Binder design against an ArsR family transcriptional regulator

The target is an ArsR family transcriptional regulator from Nitrospirota: MEEHDAEFRRSILDYLVHHPGAKDTQEGVLNWWITAPCLDEGAERLAIEALDKLVAQGWVLKRDTSNQPIYSLNHAHLKEIRTFLTQDGNETRTS

The starting minibinder is: PSAKEELVAKIYDEKKSKVQKEISSIIEKYADKGEFNKSIDQMLKQIRKDFLKDMAKISKAILN

Folding the sequences together gives this model.
Amino acid sequence: MEEHDAEFRRSILDYLVHHPGAKDTQEGVLNWWITAPCLDEGAERLAIEALDKLVAQGWVLKRDTSNQPIYSLNHAHLKEIRTFLTQDGNETRTS
Amino acid sequence: PSAKEELVAKIYDEKKSKVQKEISSIIEKYADKGEFNKSIDQMLKQIRKDFLKDMAKISKAILN
Repeated sequence: MEEHDAEFRRSILDYLVHHPGAKDTQEGVLNWWITAPCLDEGAERLAIEALDKLVAQGWVLKRDTSNQPIYSLNHAHLKEIRTFLTQDGNETRTS
Repeated sequence: PSAKEELVAKIYDEKKSKVQKEISSIIEKYADKGEFNKSIDQMLKQIRKDFLKDMAKISKAILN
């Protein structure tokens, strides 16, 4: 549960570090920035929660539009994000 | 993974990166103008569909 959330957050951030100019909708984040083999309904919900947590943390910017929100990297936190990714390595474990 | 699977993954990554740049450019252009409407959103959805369809064909051709 917490490991899945951390994996989704890491996947999103890893993508953005390698594509810092990337901008996309929620569908784009779920289908493009997350490298999961399959997103069923449960995993999709967790991925959306992970994205929202990154927005709340200020590492991902959520820009409202007349249609749907656009997500992008908050470049002001790029250094912190890179540090997070290197410290987390392959995985973060709690069990 | 096989050499063919690695080739497909490499092509996937290259094409995905190019498509993401195109999508980001479209979003930047129209969102900055306040013109990111349903028509532009449909354009993005179509671009993603075309990518997936193209990759499915390429993958089948290489792995078969």

Every structure and binding outcome described here is a computational prediction, not a measurement.

1. How does the starting binder fare with glutamate in place of Gln20 and glutamine in place of Ala31? Result: Predicted binding is reduced, so the starting design remains the incumbent, the best so far. Gln20 hydrogen-bonds to target Trp33 and the Lys23 backbone, whereas glutamate, lacking the amide's hydrogen-bond donor, only rests against target Tyr15. Position 31 also loses a backbone hydrogen bond to target Arg63, so either edit may be responsible.

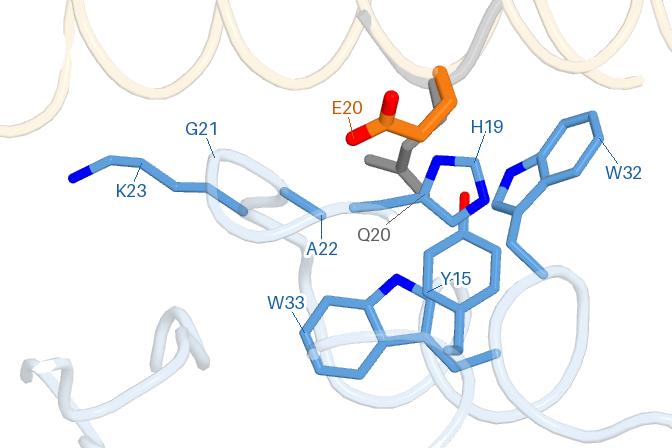
Glutamate (orange) in place of binder Gln20 (gray), with target residues (blue) including Tyr15, Lys23 and Trp33. Here and below, any dashes link polar atoms that lie close in one sampled model; the text counts only contacts that most of the models share.

2. What if the binder has alanine in place of Ser17, asparagine in place of both Ser24 and Arg48, and aspartate in place of Asn37? Result: Predicted binding is essentially unchanged, and the incumbent stays. Position 48 loses its salt bridge to target Asp24, while Asn24 adds a hydrogen bond to the backbone of target Gly21 and binder Gln20 gains one to target Tyr15. The gains may offset the loss.

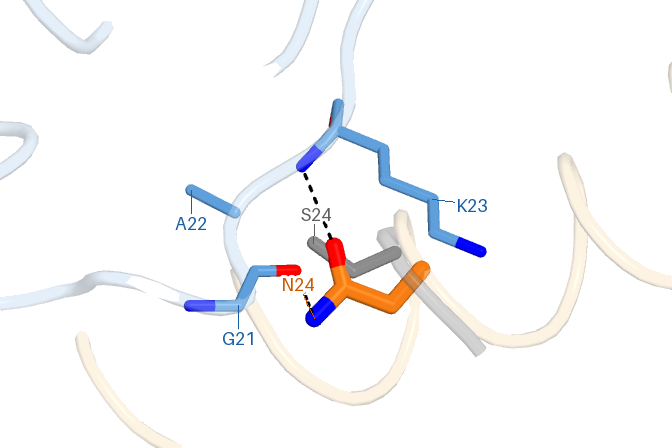
Asparagine in place of binder Ser24, with target Gly21, Ala22 and Lys23.

3. What does glutamate in place of both binder Lys21 and Lys38 do? Result: The pair is predicted to be harmless but is not adopted. With either charge, position 21 has no lasting contact and position 38 only grazes target Asn67, which probably explains the tolerance.

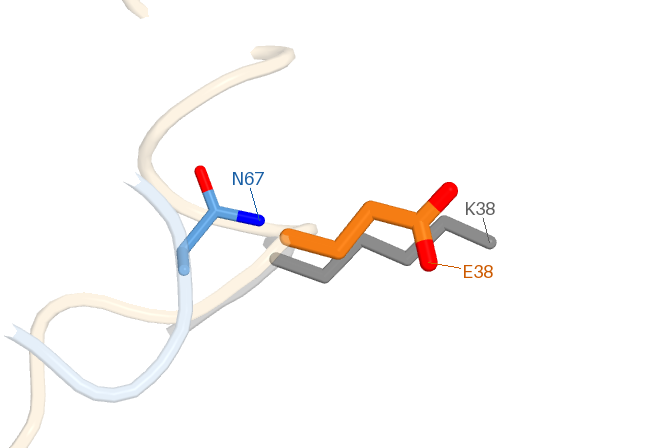
Glutamate in place of binder Lys38, with target Asn67.

4. How does the binder respond to arginine in place of Ile23, tryptophan in place of Ala31, tyrosine in place of Asn37 and asparagine in place of Arg48? Result: This design is a poorer predicted binder and is dropped. Arg23 takes over the salt bridge to target Asp24, and bulky Trp31 spreads across target Thr25, Thr65 and Ile70. However, the binder shifts, and its Gln20 loses hydrogen bonds to target Lys23 and Trp33, perhaps outweighing the new contacts.

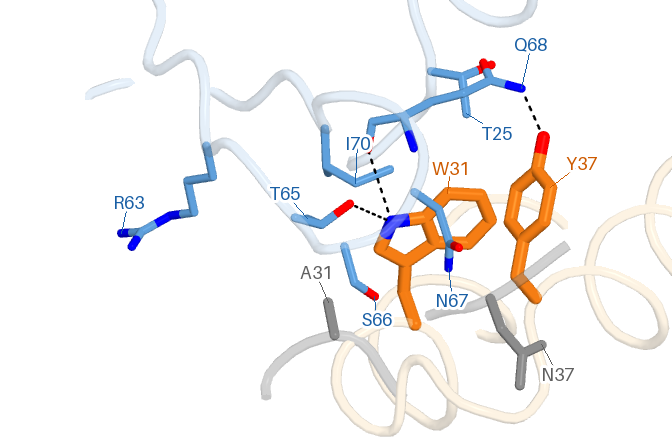
Tryptophan in place of binder Ala31 and tyrosine in place of Asn37, with target Thr65, Asn67 and Ile70.

5. What follows from aspartate in place of binder Ser24 and lysine in place of Arg48? Result: Predicted binding is greatly improved, and this design becomes the incumbent. Position 24 still hydrogen-bonds to the backbone of target Lys23, and position 48 still pairs with target Asp24 and lies against Trp32. Binder Ser17 and Gln20 gain hydrogen bonds to target His19 and Tyr15, respectively, although the bond to target Trp33 goes. Negative charge near target Lys23 may help, but neither edit is tested alone.

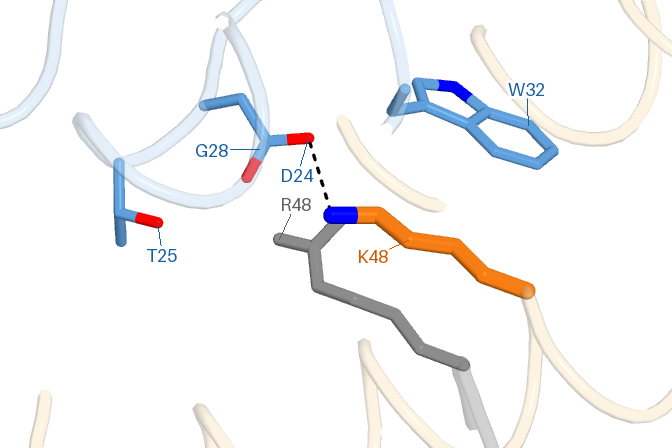
Lysine in place of binder Arg48, with target Asp24 and Trp32.

6. What about leucine in place of binder Gln20 and asparagine in place of Phe36? Result: The calculation strongly disfavors the pair, and the incumbent stands. No reliable binding arrangement emerges. Plausibly, leucine cannot replace glutamine's hydrogen bonds, and small, polar asparagine cannot cover target Thr25 and Ile70 as the ring does.

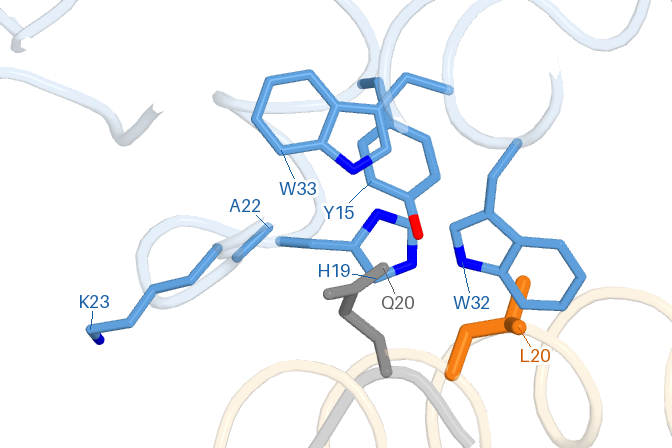
Leucine in place of binder Gln20, overlaid on the incumbent's pose, with target Tyr15, Lys23 and Trp32.

7. How does the binder fare with arginine in place of Ser17, alanine in place of Asp24, glycine in place of Asp32 and tyrosine in place of Phe36? Result: The edits are predicted to be very harmful and are discarded. Arg17 lacks serine's hydrogen bond to target His19, Ala24 loses the bond to the target's Lys23 backbone, and Gly32 forfeits the salt bridge to target Arg63. New contacts from Tyr36 to the target loop around Ser66 apparently cannot compensate.

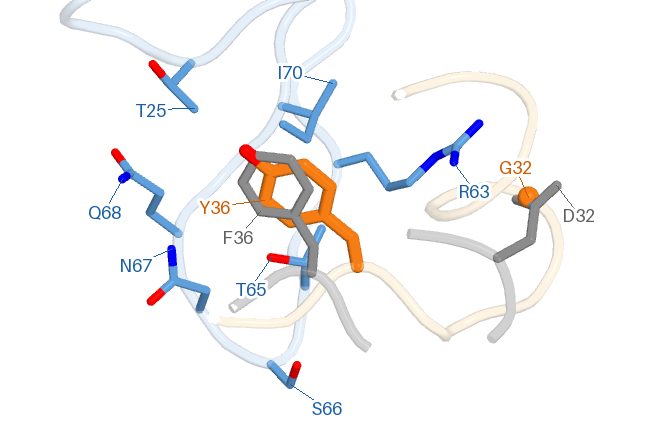
Tyrosine in place of binder Phe36 and glycine in place of Asp32, with target Arg63, Ser66 and Ile70.

8. What happens with tyrosine in place of binder Ile27 and glutamine in place of Glu35? Result: Predicted binding is reduced, so neither is kept. Position 35 is peripheral, while Tyr27 adds a hydrogen bond to target Asp24. Yet binder Gln20 and Asp41 lose hydrogen bonds to target Lys23 and Gln68, respectively, suggesting that the larger ring disturbs the surrounding fit.

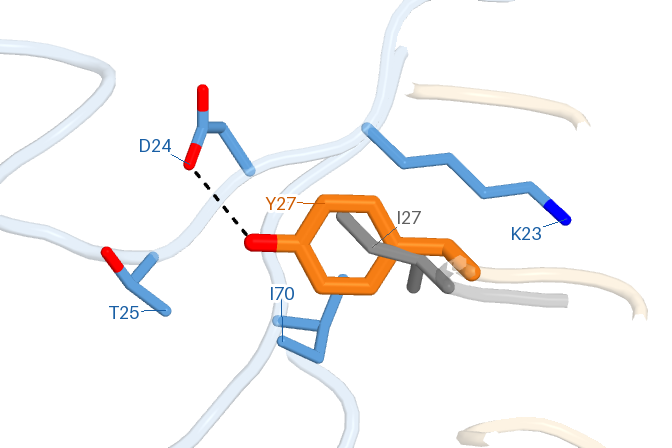
Tyrosine in place of binder Ile27, with target Lys23, Asp24 and Ile70.

9. What if the binder carries serine in place of both Tyr12 and Asp41, lysine in place of Ile27 and glutamine in place of Glu28? Result: It is a much poorer predicted binder and is set aside. Its placement is uncertain, but the edits remove the charge that pairs with target Lys23, put a like charge beside that lysine and shorten the partner of target Gln68. Any of these could matter.

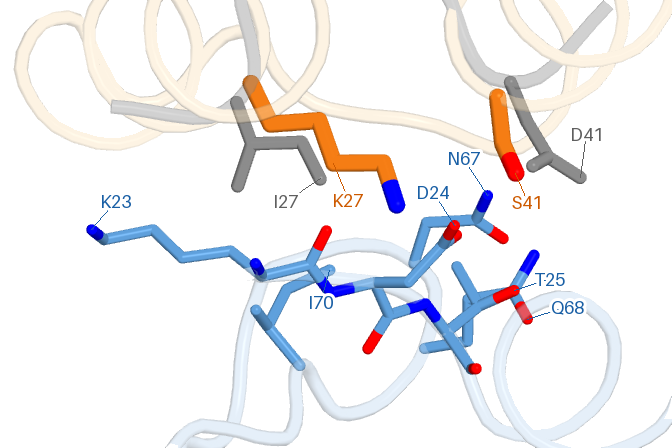
Lysine in place of binder Ile27 and serine in place of Asp41, overlaid on the incumbent's pose, with target Lys23, Gln68 and Ile70.

10. What is the effect of aspartate in place of binder Asn37 and isoleucine in place of Lys48? Result: The pair is predicted to destabilize the complex severely and is rejected. The new contacts cannot be modelled reliably. Since design 2 tolerates Asp37, suspicion falls on isoleucine, which cannot form lysine's salt bridge to target Asp24.

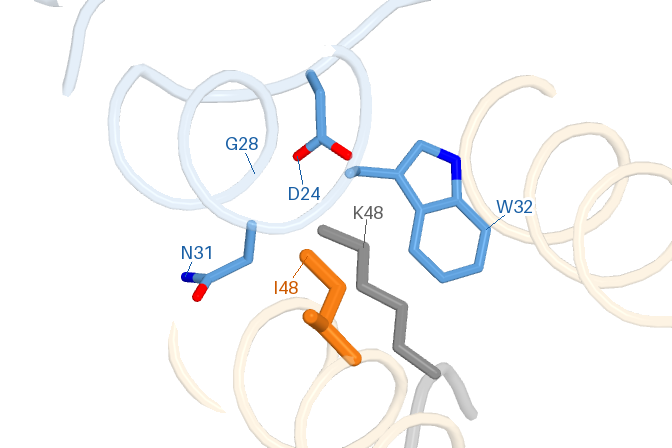
Isoleucine in place of binder Lys48, with target Asp24 and Trp32.

11. How does the binder respond to serine in place of Lys16, alanine in place of Asp24, arginine in place of Ala31 and aspartate in place of Phe51? Result: Predicted binding is sharply reduced, and the incumbent holds. No dependable structure results, but Lys16 and Phe51 both lie against target Trp32 in the incumbent, and short polar replacements probably cover that ring poorly.

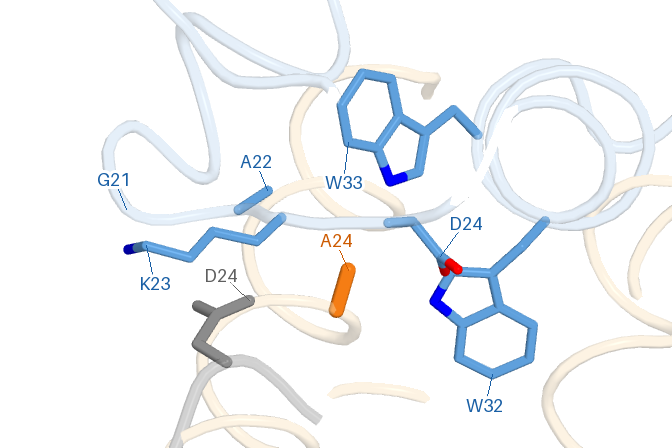
Alanine in place of binder Asp24, overlaid on the incumbent's pose, with target Ala22 and Lys23.

12. What comes of histidine in place of binder Ser17 and lysine in place of Gln20? Result: This design is heavily disfavored by the calculation and is dropped. His17 loses serine's hydrogen bond to target His19. Lys20 bonds to the backbone of target Trp32 but lacks glutamine's bonds to target Tyr15 and Lys23, and binder Lys48 loses its salt bridge.

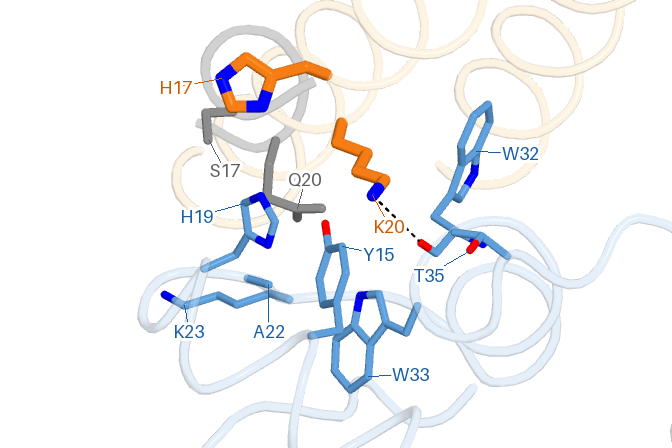
Lysine in place of binder Gln20 and histidine in place of Ser17, with target Tyr15, His19 and Trp32.

13. What about methionine in place of binder Lys16 and arginine in place of Lys48? Result: Together they are predicted to be very harmful, and neither is kept. Methionine preserves the packing against target Tyr15 and Trp32 but loses the hydrogen bond to the latter's backbone. Arginine keeps lysine's partners, so the contacts would not explain any cost of this partial reversal of design 5.

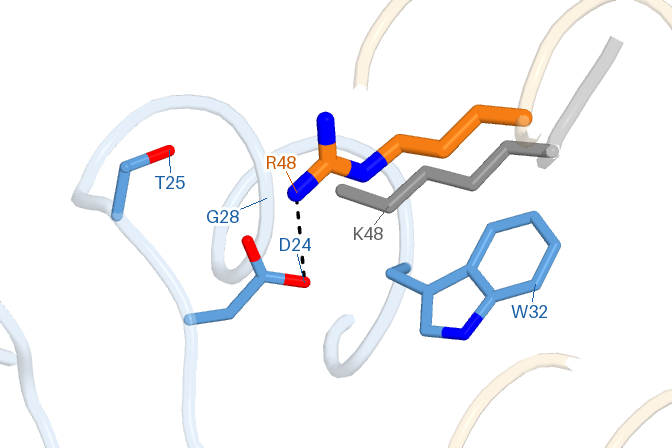
Arginine in place of binder Lys48, with target Asp24 and Trp32.

14. What do isoleucine in place of binder Asp24 and leucine in place of Phe36 do? Result: They give a far poorer predicted binder, and the incumbent remains. The binding geometry is unresolved. Isoleucine's side chain cannot hydrogen-bond to target Lys23, and leucine may fit target Thr25 and Ile70 less well than a flat ring.

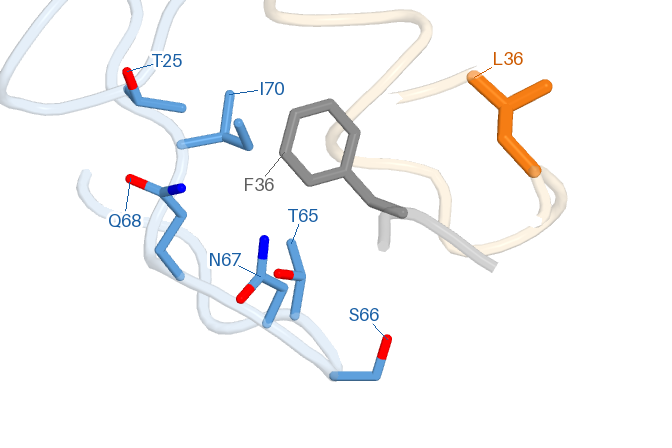
Leucine in place of binder Phe36, overlaid on the incumbent's pose, with target Thr25 and Ile70.

15. How does the binder fare with methionine in place of Gln20 and tyrosine in place of Phe36? Result: Predicted binding is greatly reduced, and both edits are discarded. Methionine only leans on target Trp32, giving up all of glutamine's hydrogen bonds. That loss may outweigh Tyr36's added contacts with target Thr65, Ser66 and Asn67, though tyrosine could carry its own cost.

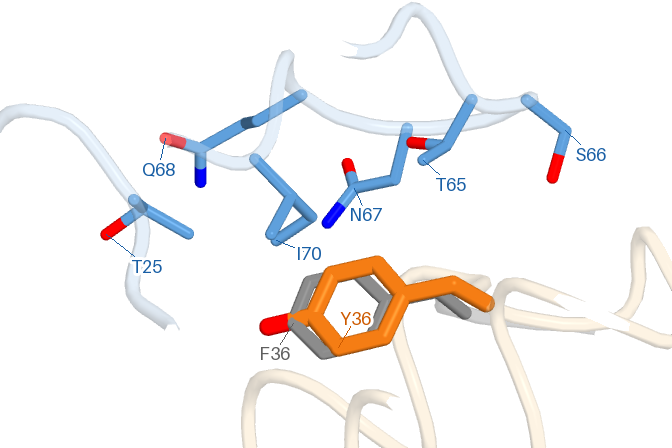
Tyrosine in place of binder Phe36, with target Thr65, Ser66 and Asn67.

16. What if the binder has aspartate in place of both Glu28 and Asn37, alanine in place of Lys33 and glutamate in place of Lys38? Result: The set is predicted to be helpful and yields the new incumbent. Shorter Asp28 keeps the salt bridge to target Lys23 and now also nestles against it. The other positions make little or no contact, so this closer fit or the more negative overall charge may account for the gain.

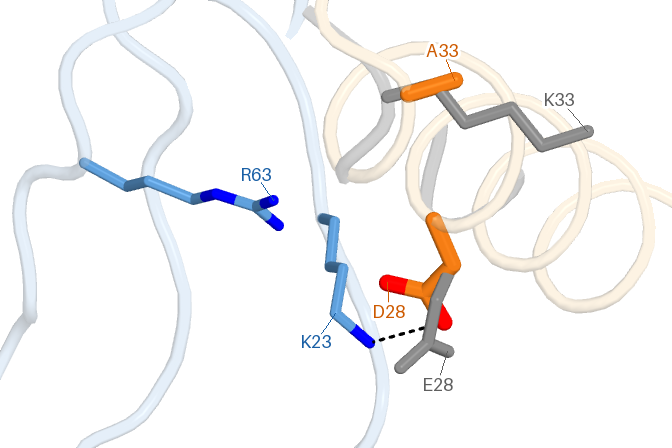
Aspartate in place of binder Glu28 and alanine in place of Lys33, with target Lys23 and Arg63.

17. What follows from alanine in place of binder Ser17 and serine in place of Lys48? Result: The calculation strongly disfavors this design, and the incumbent stays. Ser48 still meets target Trp32 but loses the salt bridge to target Asp24, while position 17 gives up only a glancing contact. Design 2 tolerates Ala17 and the loss of arginine's bridge, hinting that lysine's bridge is especially valuable in this setting.

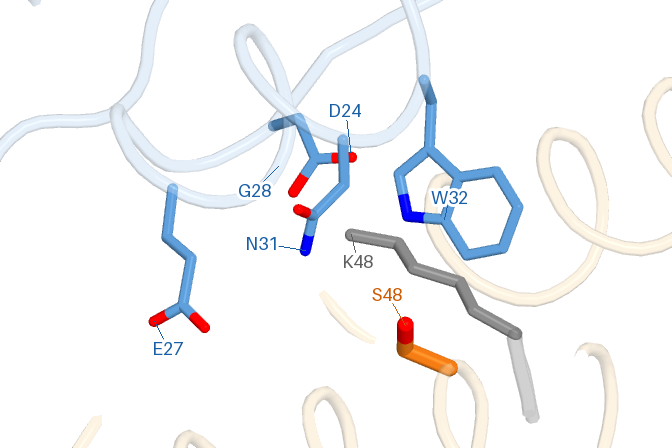
Serine in place of binder Lys48, with target Asp24 and Trp32.

18. How does the binder respond to isoleucine in place of Ala9, proline in place of Ser17, alanine in place of Val19 and glycine in place of Ala31? Result: The edits are predicted to destabilize the complex greatly and are rejected. Contacts explain little: Ala19 still touches target Trp32, though binder Asp41 loses its hydrogen bond to target Gln68. Proline and glycine both tend to weaken helices and may unsettle the binder's first helix.

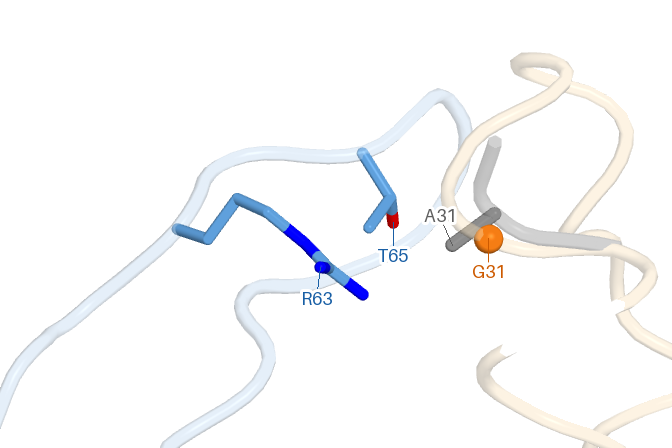
Glycine in place of binder Ala31, with target Arg63 and Thr65.

The best overall is design 16, a far better predicted binder than the start. It combines Asp24 and Lys48 from design 5 with Asp28, Ala33, Asp37 and Glu38: PSAKEELVAKIYDEKKSKVQKEIDSIIDKYADAGEFDESIDQMLKQIKKDFLKDMAKISKAILN

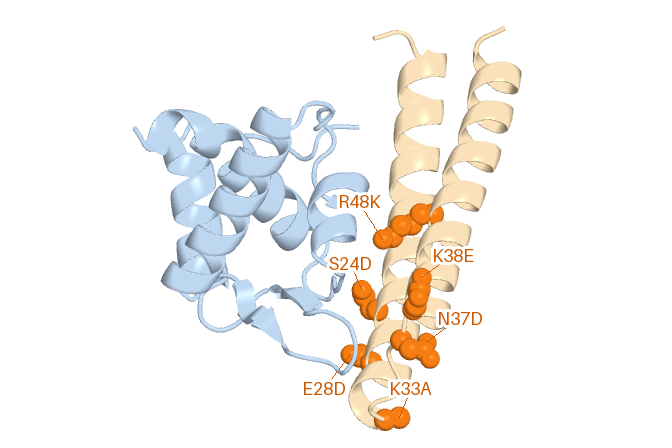
The final complex, with the target pale blue, the binder pale orange and side chains that differ from the start as orange spheres.

The predictions favor a binder that surrounds target Trp32 with nonpolar Val19, Ile23 and Phe51 and the long side chains of Lys16 and Lys48. Those lysines also bond to the target's Trp32 backbone and Asp24, respectively. Binder position 20 suits glutamine, whose amide both donates and accepts hydrogen bonds. Around target Lys23, the favored binder residues are aspartates at 24 and 28 with isoleucine at 27. Binder Phe36 covers target Thr25 and Ile70, while binder Asp32 and Asp41 engage target Arg63 and Gln68.

Because the edits come in groups, these individual preferences are inferences. The predictions argue against replacing binder Gln20 or either of those lysines, putting a nonpolar residue at 24, adding bulk or positive charge at 27 or 31, and introducing proline or glycine into the first helix.